Changing a minibinder against a Budvicia aquatica protein

The target was a type VI secretion-associated protein of the VC_A0118 family from Budvicia aquatica.

Target sequence: MTKFFVRKCSFNQTTATSIKHVPAWDWAYELEKNRTSTNETAFLSSNSGGDNPKVLITTPALGRQPPRPILLFSCVDNITRIQVILVDPIRSGSNNITLKTNHGAIKTQWFIRDNGYVFEGSRGLPGIQEIQQLINAEKLTLESDDPVLDGLVFNLSTLPQAIAPLRSACHW

Starting binder sequence: MKEEVKEKLEEMLEELKEMKSPEAAAIHNAILLAIVMIDDIEDDEELEEALEEARKNFEEVKKRQ

The predicted pose of the binder on its target:
């Protein structure tokens, strides 16, 4: 992992004041192996600069112990994605999801990827519009007929700060 | 080659489900994230290095069970 990100990547950490760029893979492993009781309420970020920047930000599901679902926002090759990465794969085949926040509910359809381990929102403008409705929310709760997804909660309180480099990289 | 790497990573996930240590839980989450991140790797040498790094961490955890 670290070798293909030879440029220094950074993570936003709630327990340390300094920002240190590491690949999201290495940071996730380093953090989770200690089974800390502190919540990872801030997003972790990985940013490779240059002419074609890649920005990833992640946060684990609130109230869960590792291994736990992860909410991922990314900008790669000018494509913005929002994905939920799952420990247990989706089996129902249902694409319907309600994104519930303190501002209301968004009923939409997402796409099942990678044998059910990834649940991905729309790409392009529709996906960006969904993300924009999340940026000022405090929490995201998923409602779904699939028990793997239903009731997952993510802390969005630090999303506005964490997503800014991603928005810049993807020009929105 | 990305598909082959993902299949091998998924095989590790299946074994990790049987492990109950904190270290196994951590590598489980890291491998899940890696499955998504390898989509951004175009160079076969980098893909092999990423898989080998994941495999090393997995085998180390497996030995401690």

All structures here were computed rather than measured, as was every judgment of whether a change strengthened, weakened or preserved binding.

We began with E23F, I35Y, A54D and V61Y, and for this variant predicted binding deteriorated sharply. No reliable bound arrangement emerged, so we had only the old contacts to go on. The binder's Ile35 had rested against the target's Asp114, and its Ala54 against the target's Trp25, while positions 23 and 61 had no steady partners. A charge beside that tryptophan may have been costly, but any of the four changes could have contributed. The starting sequence remained the working design.

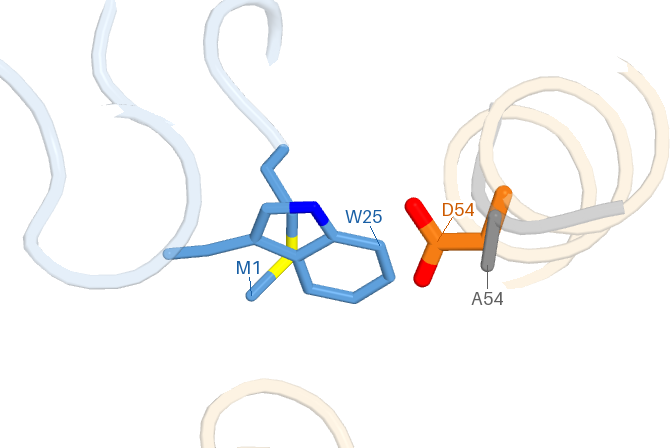
A54D near the target's Met1 and Trp25, with the variant laid onto the earlier pose, the old side chain gray, the new one orange and target residues blue. In every panel, a dashed line is a polar contact in that particular model; a bond that most other predictions lack is treated as absent in the text.

With A25G and N29K installed, the binder was predicted to be far inferior, and again could not be placed with confidence. In its second helix, Ala25 had touched the target's Pro66, while Asn29 had met Glu32 and Pro67 and hydrogen-bonded to the backbone of Arg68. Glycine tends to destabilize helices, and a long, positive lysine may have fitted poorly beside the target's arginine. We kept neither change.

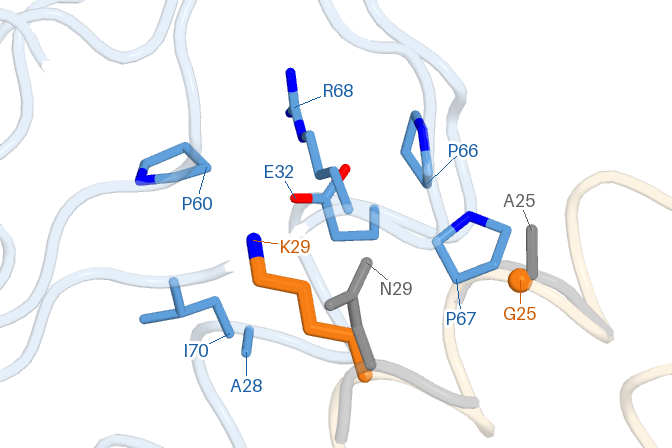
N29K and A25G laid onto the earlier pose, near the target's Glu32, Pro66, Pro67 and Arg68.

With A30V and A50I, the modelled hold on the target loosened. Valine kept the binder's contacts with the target's Trp25 and Tyr29 and added Ala28 and Glu32, while Ile50 traded a faint brush with Trp25 for Val22. Elsewhere, though, the binder's Leu13, Ile27 and Ile35 lost their partners. The extra bulk may have gained local contact at the expense of the wider fit, and the working design stood.

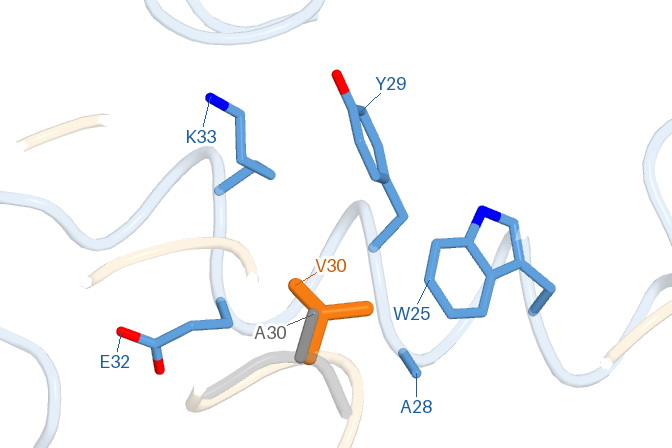
A30V beside the target's Trp25, Ala28, Tyr29 and Glu32, with the old binder laid onto the new pose.

Next came E10R and L32M, which gave a tighter predicted binder than the working design. In the binder's first helix, Glu10 had hydrogen-bonded to the target's Asn115; arginine instead formed a salt bridge with Asp114 and lay against Tyr117. The flexible Met32 kept leucine's contacts with the target's Leu86 and Val87 and exchanged Tyr117 for Ile85. The binder's Leu13 and Ile35 lost contacts, but replacing a negative charge with a positive one near an aspartate plausibly helped make up for that. Both changes entered the working design.

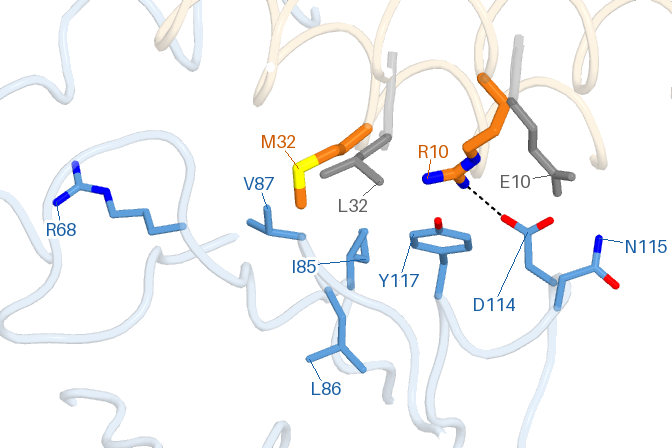
L32M and E10R with the target's Ile85, Leu86, Val87, Asp114, Asn115 and Tyr117.

Carrying I27L, A30L, M32T and E53T, the binder was expected to underperform the working design badly. Leu30 added the target's Trp25 to its contact with Tyr29, but the short Thr32 reached only Ile85, giving up Leu86 and Val87. Positions 27 and 53 were left without steady partners. The thinner hydrophobic cover over the target's strand was one likely cost, and we dropped all four changes.

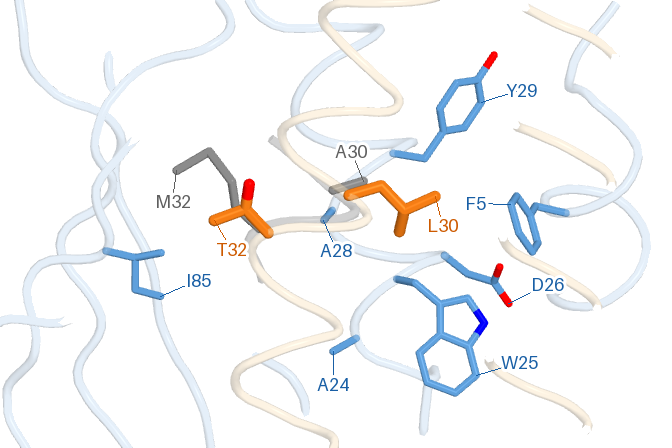
A30L and M32T near the target's Trp25, Ala28, Tyr29 and Ile85.

For the variant with K17R, A26R, M37L and E53D, binding probably improved. Arg17 preserved the salt bridge to the target's Asp88. Where Ala26 had only grazed the target, arginine lay against Glu32, a suitable neighbour for a positive side chain. Leu37 retained the target's Leu56 and exchanged Ala24 and Trp27 for Ala28. Asp53, like the glutamate before it, touched the target's Trp25 and sat near the similarly charged Asp26. No single change could claim the gain, and all four joined the working design.

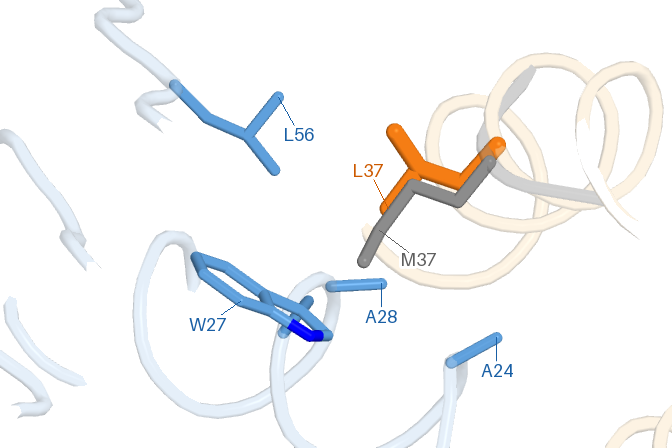
M37L among the target's Ala24, Trp27, Ala28 and Leu56.

With I27L and A30Q in place, the binder was predicted to be about equivalent. Leu27 kept the target's Trp25 but lost Tyr29, and Gln30 met the same Trp25, Tyr29 and Glu32 as alanine had. Position 30 apparently had room for a flexible, neutral side chain, though it found no new partners. The working design stayed as it was.

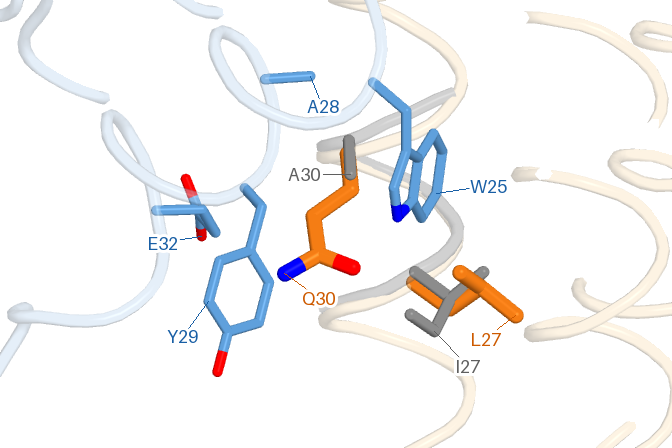
A30Q and I27L beside the target's Trp25, Ala28, Tyr29 and Glu32.

With K6R, I27N, N29D and I35M, the computed grip weakened. Arg6 lost lysine's salt bridge to the target's Asp114, and Met35, like isoleucine, only skimmed that residue. The polar Asn27 gave up the target's Trp25 and Tyr29. Asp29 kept the backbone hydrogen bond and gained a salt bridge with the target's Arg68, but put negative charge near Glu32. The new bridge seemingly could not repay these costs, and nothing was carried forward.

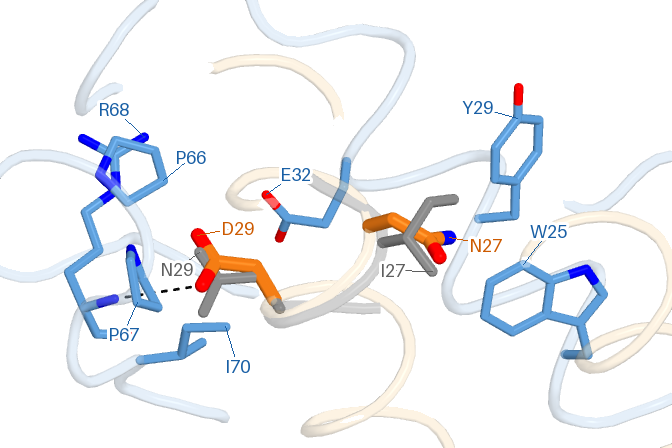
N29D and I27N near the target's Trp25, Tyr29, Glu32 and Arg68.

We then evaluated A25N and D53V, and the result was a looser predicted binder than the working design. Val53 kept the target's Trp25 and removed the like-charge pairing with Asp26, which looked helpful. However, Asn25 touched only Pro66 of the target's two prolines, and the binder's Asn29 lost Pro67 and the Arg68 backbone, hydrogen-bonding to Glu32 instead. That rearrangement may have offset any relief, so we set the pair aside.

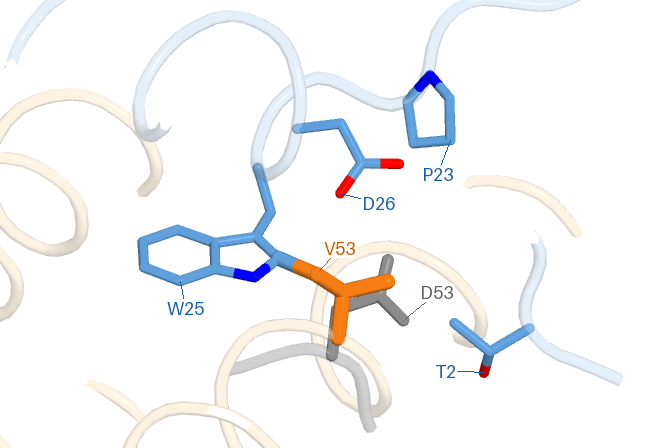
D53V near the target's Pro23, Trp25 and Asp26.

With A25Y, N29A, L33I and A54G included, the binder was expected to track the working design closely. Tyr25 covered both target prolines, while Ala29 retained only Glu32 and lost the backbone hydrogen bond. Ile33 kept the target's Ala28 and Thr58, swapping Leu31 and Leu72 for Glu32 and Ile70, and Gly54 scarcely reached Trp25. The hydrogen bond thus seemed dispensable, perhaps because the binder's Arg17, His28 and Met32 picked up contacts. We left the working design alone.

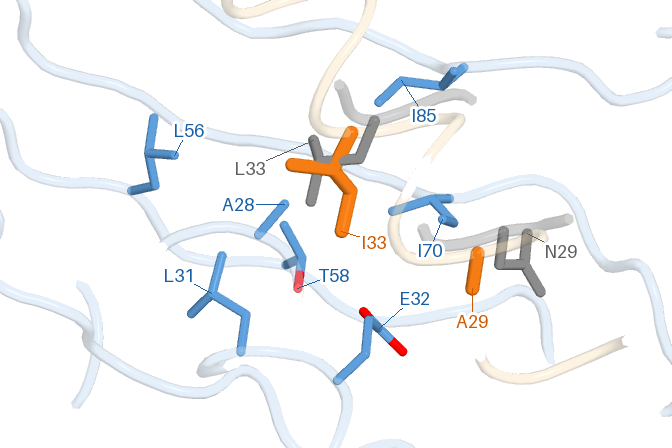
L33I and N29A among the target's Ala28, Leu31, Glu32, Thr58 and Ile70.

For the L33D and D53E variant, predicted binding fell steeply, and no dependable complex was found. The binder's Leu33 had nestled among the target's Ala28, Leu31, Thr58 and Leu72, a largely nonpolar pocket where burying a charge would be expensive. Since Glu53 had been present in earlier designs that did dock, Asp33 was the likelier cause. Both changes were discarded.

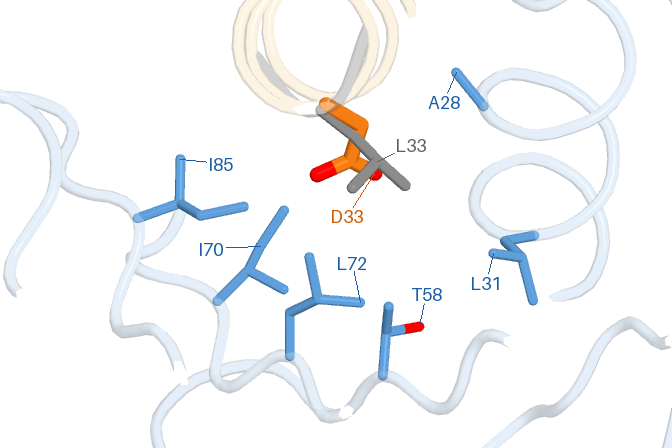
L33D laid onto the earlier pose, among the target's Ala28, Leu31, Thr58 and Leu72.

Once A30R and E46S were installed, the binder was modelled as inferior. Arg30 touched the same target residues as alanine, Trp25, Tyr29 and Glu32, without forming a salt bridge. In the binder's third helix, Ser46 nearly lost the contact that glutamate had made with the target's His21. Either the bulky charge or the shorter reach could have mattered, and we kept neither.

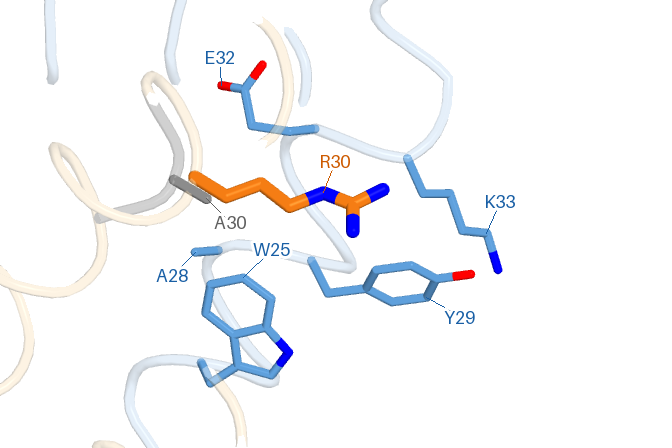
A30R beside the target's Trp25, Tyr29, Glu32 and Lys33.

With L33F and A34I, the predicted hold slackened. Phe33 lost the target's Leu72 but added Ile70 and Ile85, and Ile34 reached Ala24 and Ala28 as well as Trp25. Meanwhile the binder's Asn29 lost Ile70, Ala30 lost Glu32, and Leu37 lost Leu56. Two larger side chains may have propped their neighbours away from the target, so the working design stood.

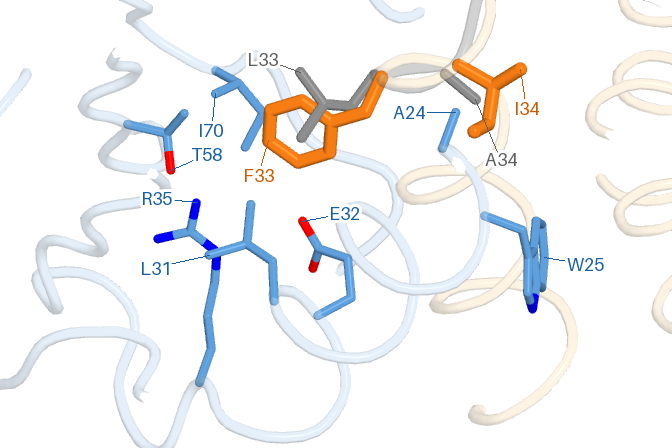
L33F and A34I near the target's Ala24, Trp25, Leu31, Thr58 and Ile70.

The next round tested I31L and E49D, and the resulting binder was predicted to be looser than the working design. Leu31 still touched the target's Trp25. Asp49, one carbon shorter than glutamate, lost both the hydrogen bond to the target's His21 and the contact with Pro23, and the binder shifted on the target. Reach probably mattered here, and the pair was not retained.

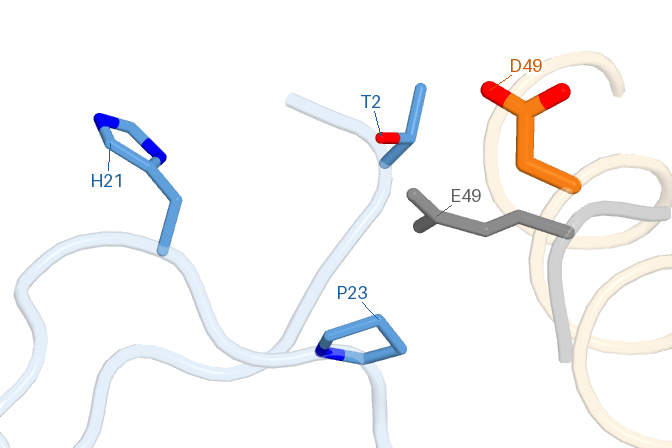
E49D near the target's His21 and Pro23.

Bearing A30Q, L37F, E49D and D53N, the binder was expected to fall short of the working design. Gln30 added the target's Ala28, and Phe37 added Ala24, Trp27 and Leu72. The binder shifted again: Asp49 left the target's His21 and Pro23 for a salt bridge with Lys20, and Asn53 hydrogen-bonded to that lysine's backbone. The binder's Asn29 lost Pro67 and the Arg68 backbone. The many new contacts apparently came with a poorer overall fit, and we passed over these changes.

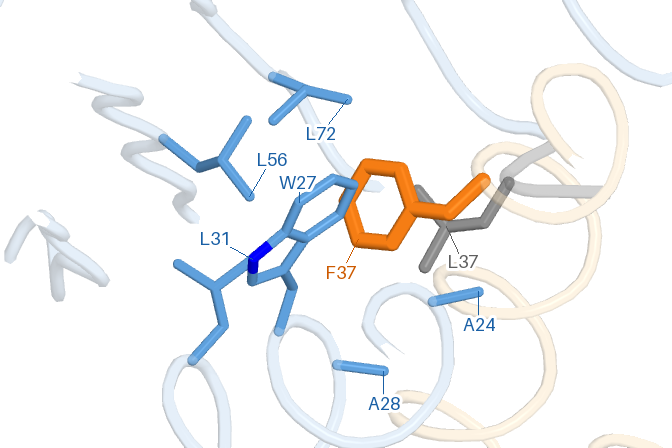
L37F among the target's Ala24, Trp27, Ala28, Leu56 and Leu72.

For the M32L and E46D variant, binding probably persisted about unchanged. Leu32 kept only Val87 of methionine's three target partners, Asp46 still touched the target's His21, and the binder's Leu37 gained Trp27. Leucine's adequacy suggested that E10R had supplied much of the earlier gain, although the surrounding sequence now differed. The working design kept Met32 and Glu46.

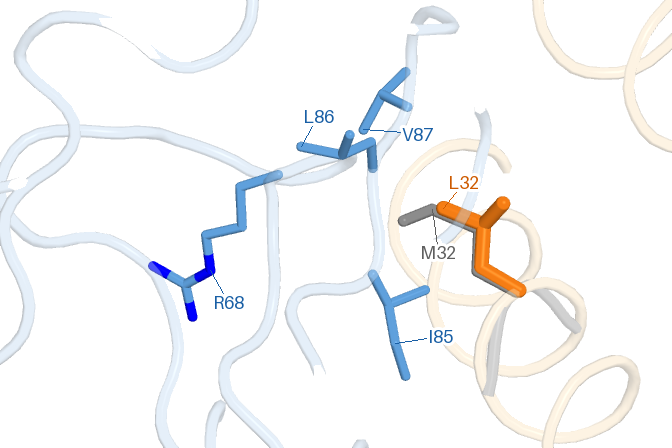
M32L beside the target's Ile85, Leu86 and Val87.

With R17F, A25L, R26M and A54R installed, the model gave an inferior binder. Phe17 exchanged the salt bridge with the target's Asp88 for contact with Pro67, Leu25 kept both prolines, and Met26 left Glu32 for Pro66. Arg54 gained Tyr29 and a salt bridge to the target's Asp26, but the binder's Arg10 lost its bridge to Asp114. Weaker charge pairing along the first helix was a plausible cost, and none of this was adopted.

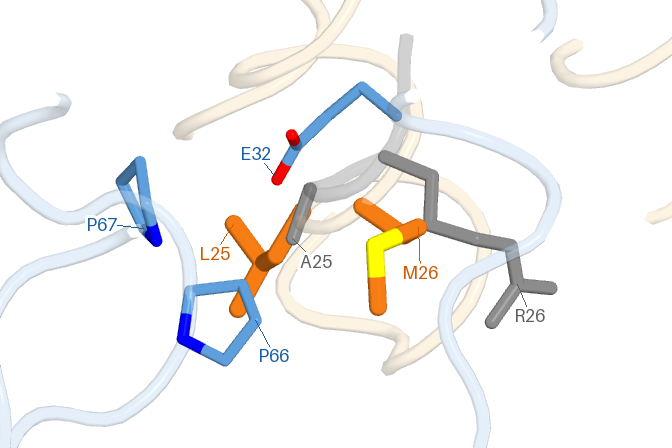
R26M and A25L near the target's Glu32, Pro66 and Pro67.

With A25T, N29G, A34V and L37V, the computed hold was essentially unchanged. Thr25 touched only the target's Pro66, and Gly29 made just glancing contacts, with no hydrogen bond. Val34 stayed on Trp25, while Val37 traded Ala28 and Leu56 for Trp27. The binder's Met32 and Leu33 both gained the target's Ile70, perhaps compensating for the smaller side chains nearby. The working design was not replaced.

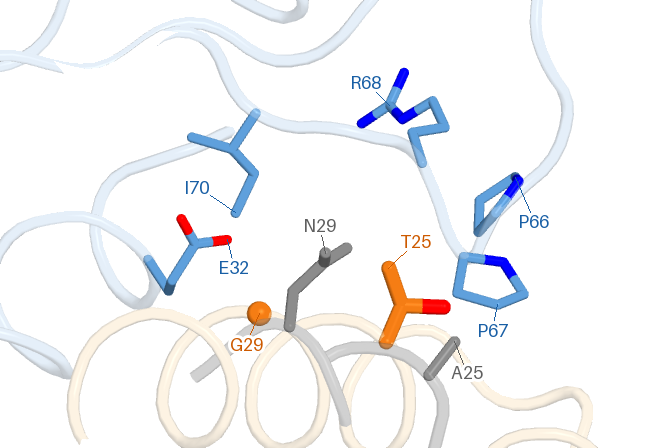
N29G and A25T near the target's Glu32, Pro66, Pro67, Arg68 and Ile70.

We also evaluated R10K, R26I, I27Q and L37N, which made a far looser predicted binder. Lys10 kept the bridge to the target's Asp114 but lost Tyr117, and Ile26 left Glu32 for Lys33 and Pro66. Gln27 lost Trp25 and hardly reached Tyr29, while Asn37 abandoned Ala28 and Leu56 for Trp25. Putting polar amides at two hydrophobic positions probably contributed, and these changes were dropped.

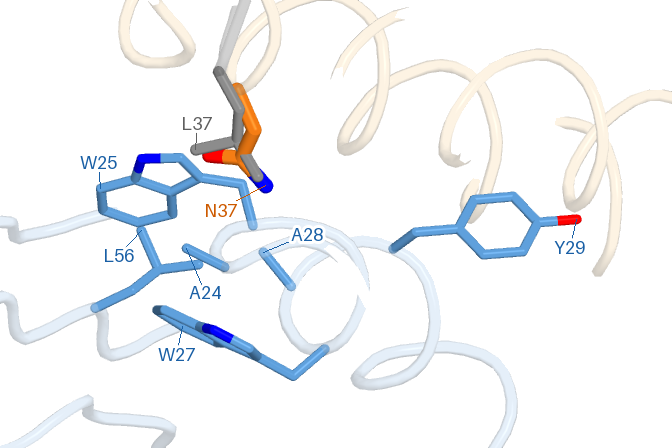
L37N near the target's Trp25, Trp27, Ala28 and Leu56.

The best design overall was therefore the one from the sixth round, carrying E10R, K17R, A26R, L32M, M37L and E53D. It was predicted to bind far better than the starting design, with a confidently modelled interface.

Final binder sequence: MKEEVKEKLREMLEELREMKSPEAARIHNAIMLAIVLIDDIEDDEELEEALEDARKNFEEVKKRQ

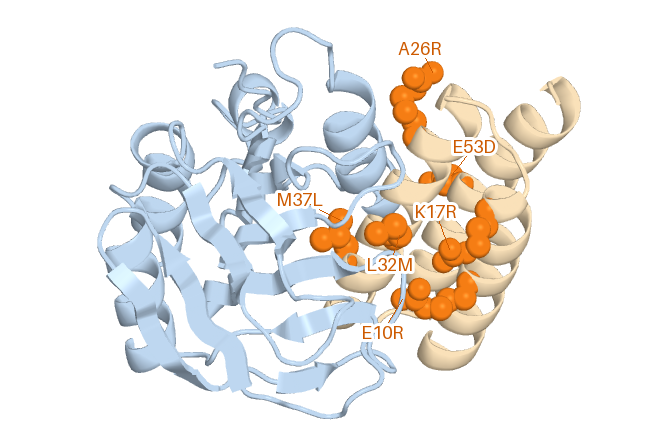
The whole final complex, with the target pale blue, the binder pale orange and side chains that differ from the start as orange spheres.

So what did this target want? With the caution that changes always came in groups, the predictions favored a hydrophobic second helix on the binder, with moderately sized side chains. That meant leucine or isoleucine at 33 in the pocket by the target's Ala28 and Thr58, methionine or leucine at 32 by Val87, isoleucine or leucine at 27 by Trp25, and leucine at 37, where valine was tolerated. Alanine sufficed at 30 and 34, and position 29 accepted asparagine or something smaller.

Around that core, the predictions favored positive binder residues facing the target's acids: Lys6 and Arg10 at Asp114, Arg17 at Asp88, and Arg26 beside Glu32. On the third helix, they favored Glu49, long enough to reach the target's His21. They went against designs with charge at 29, 30 or 33, polar side chains at 27, 32 or 37, or phenylalanine at 33 or 37, even when those designs gained local contacts.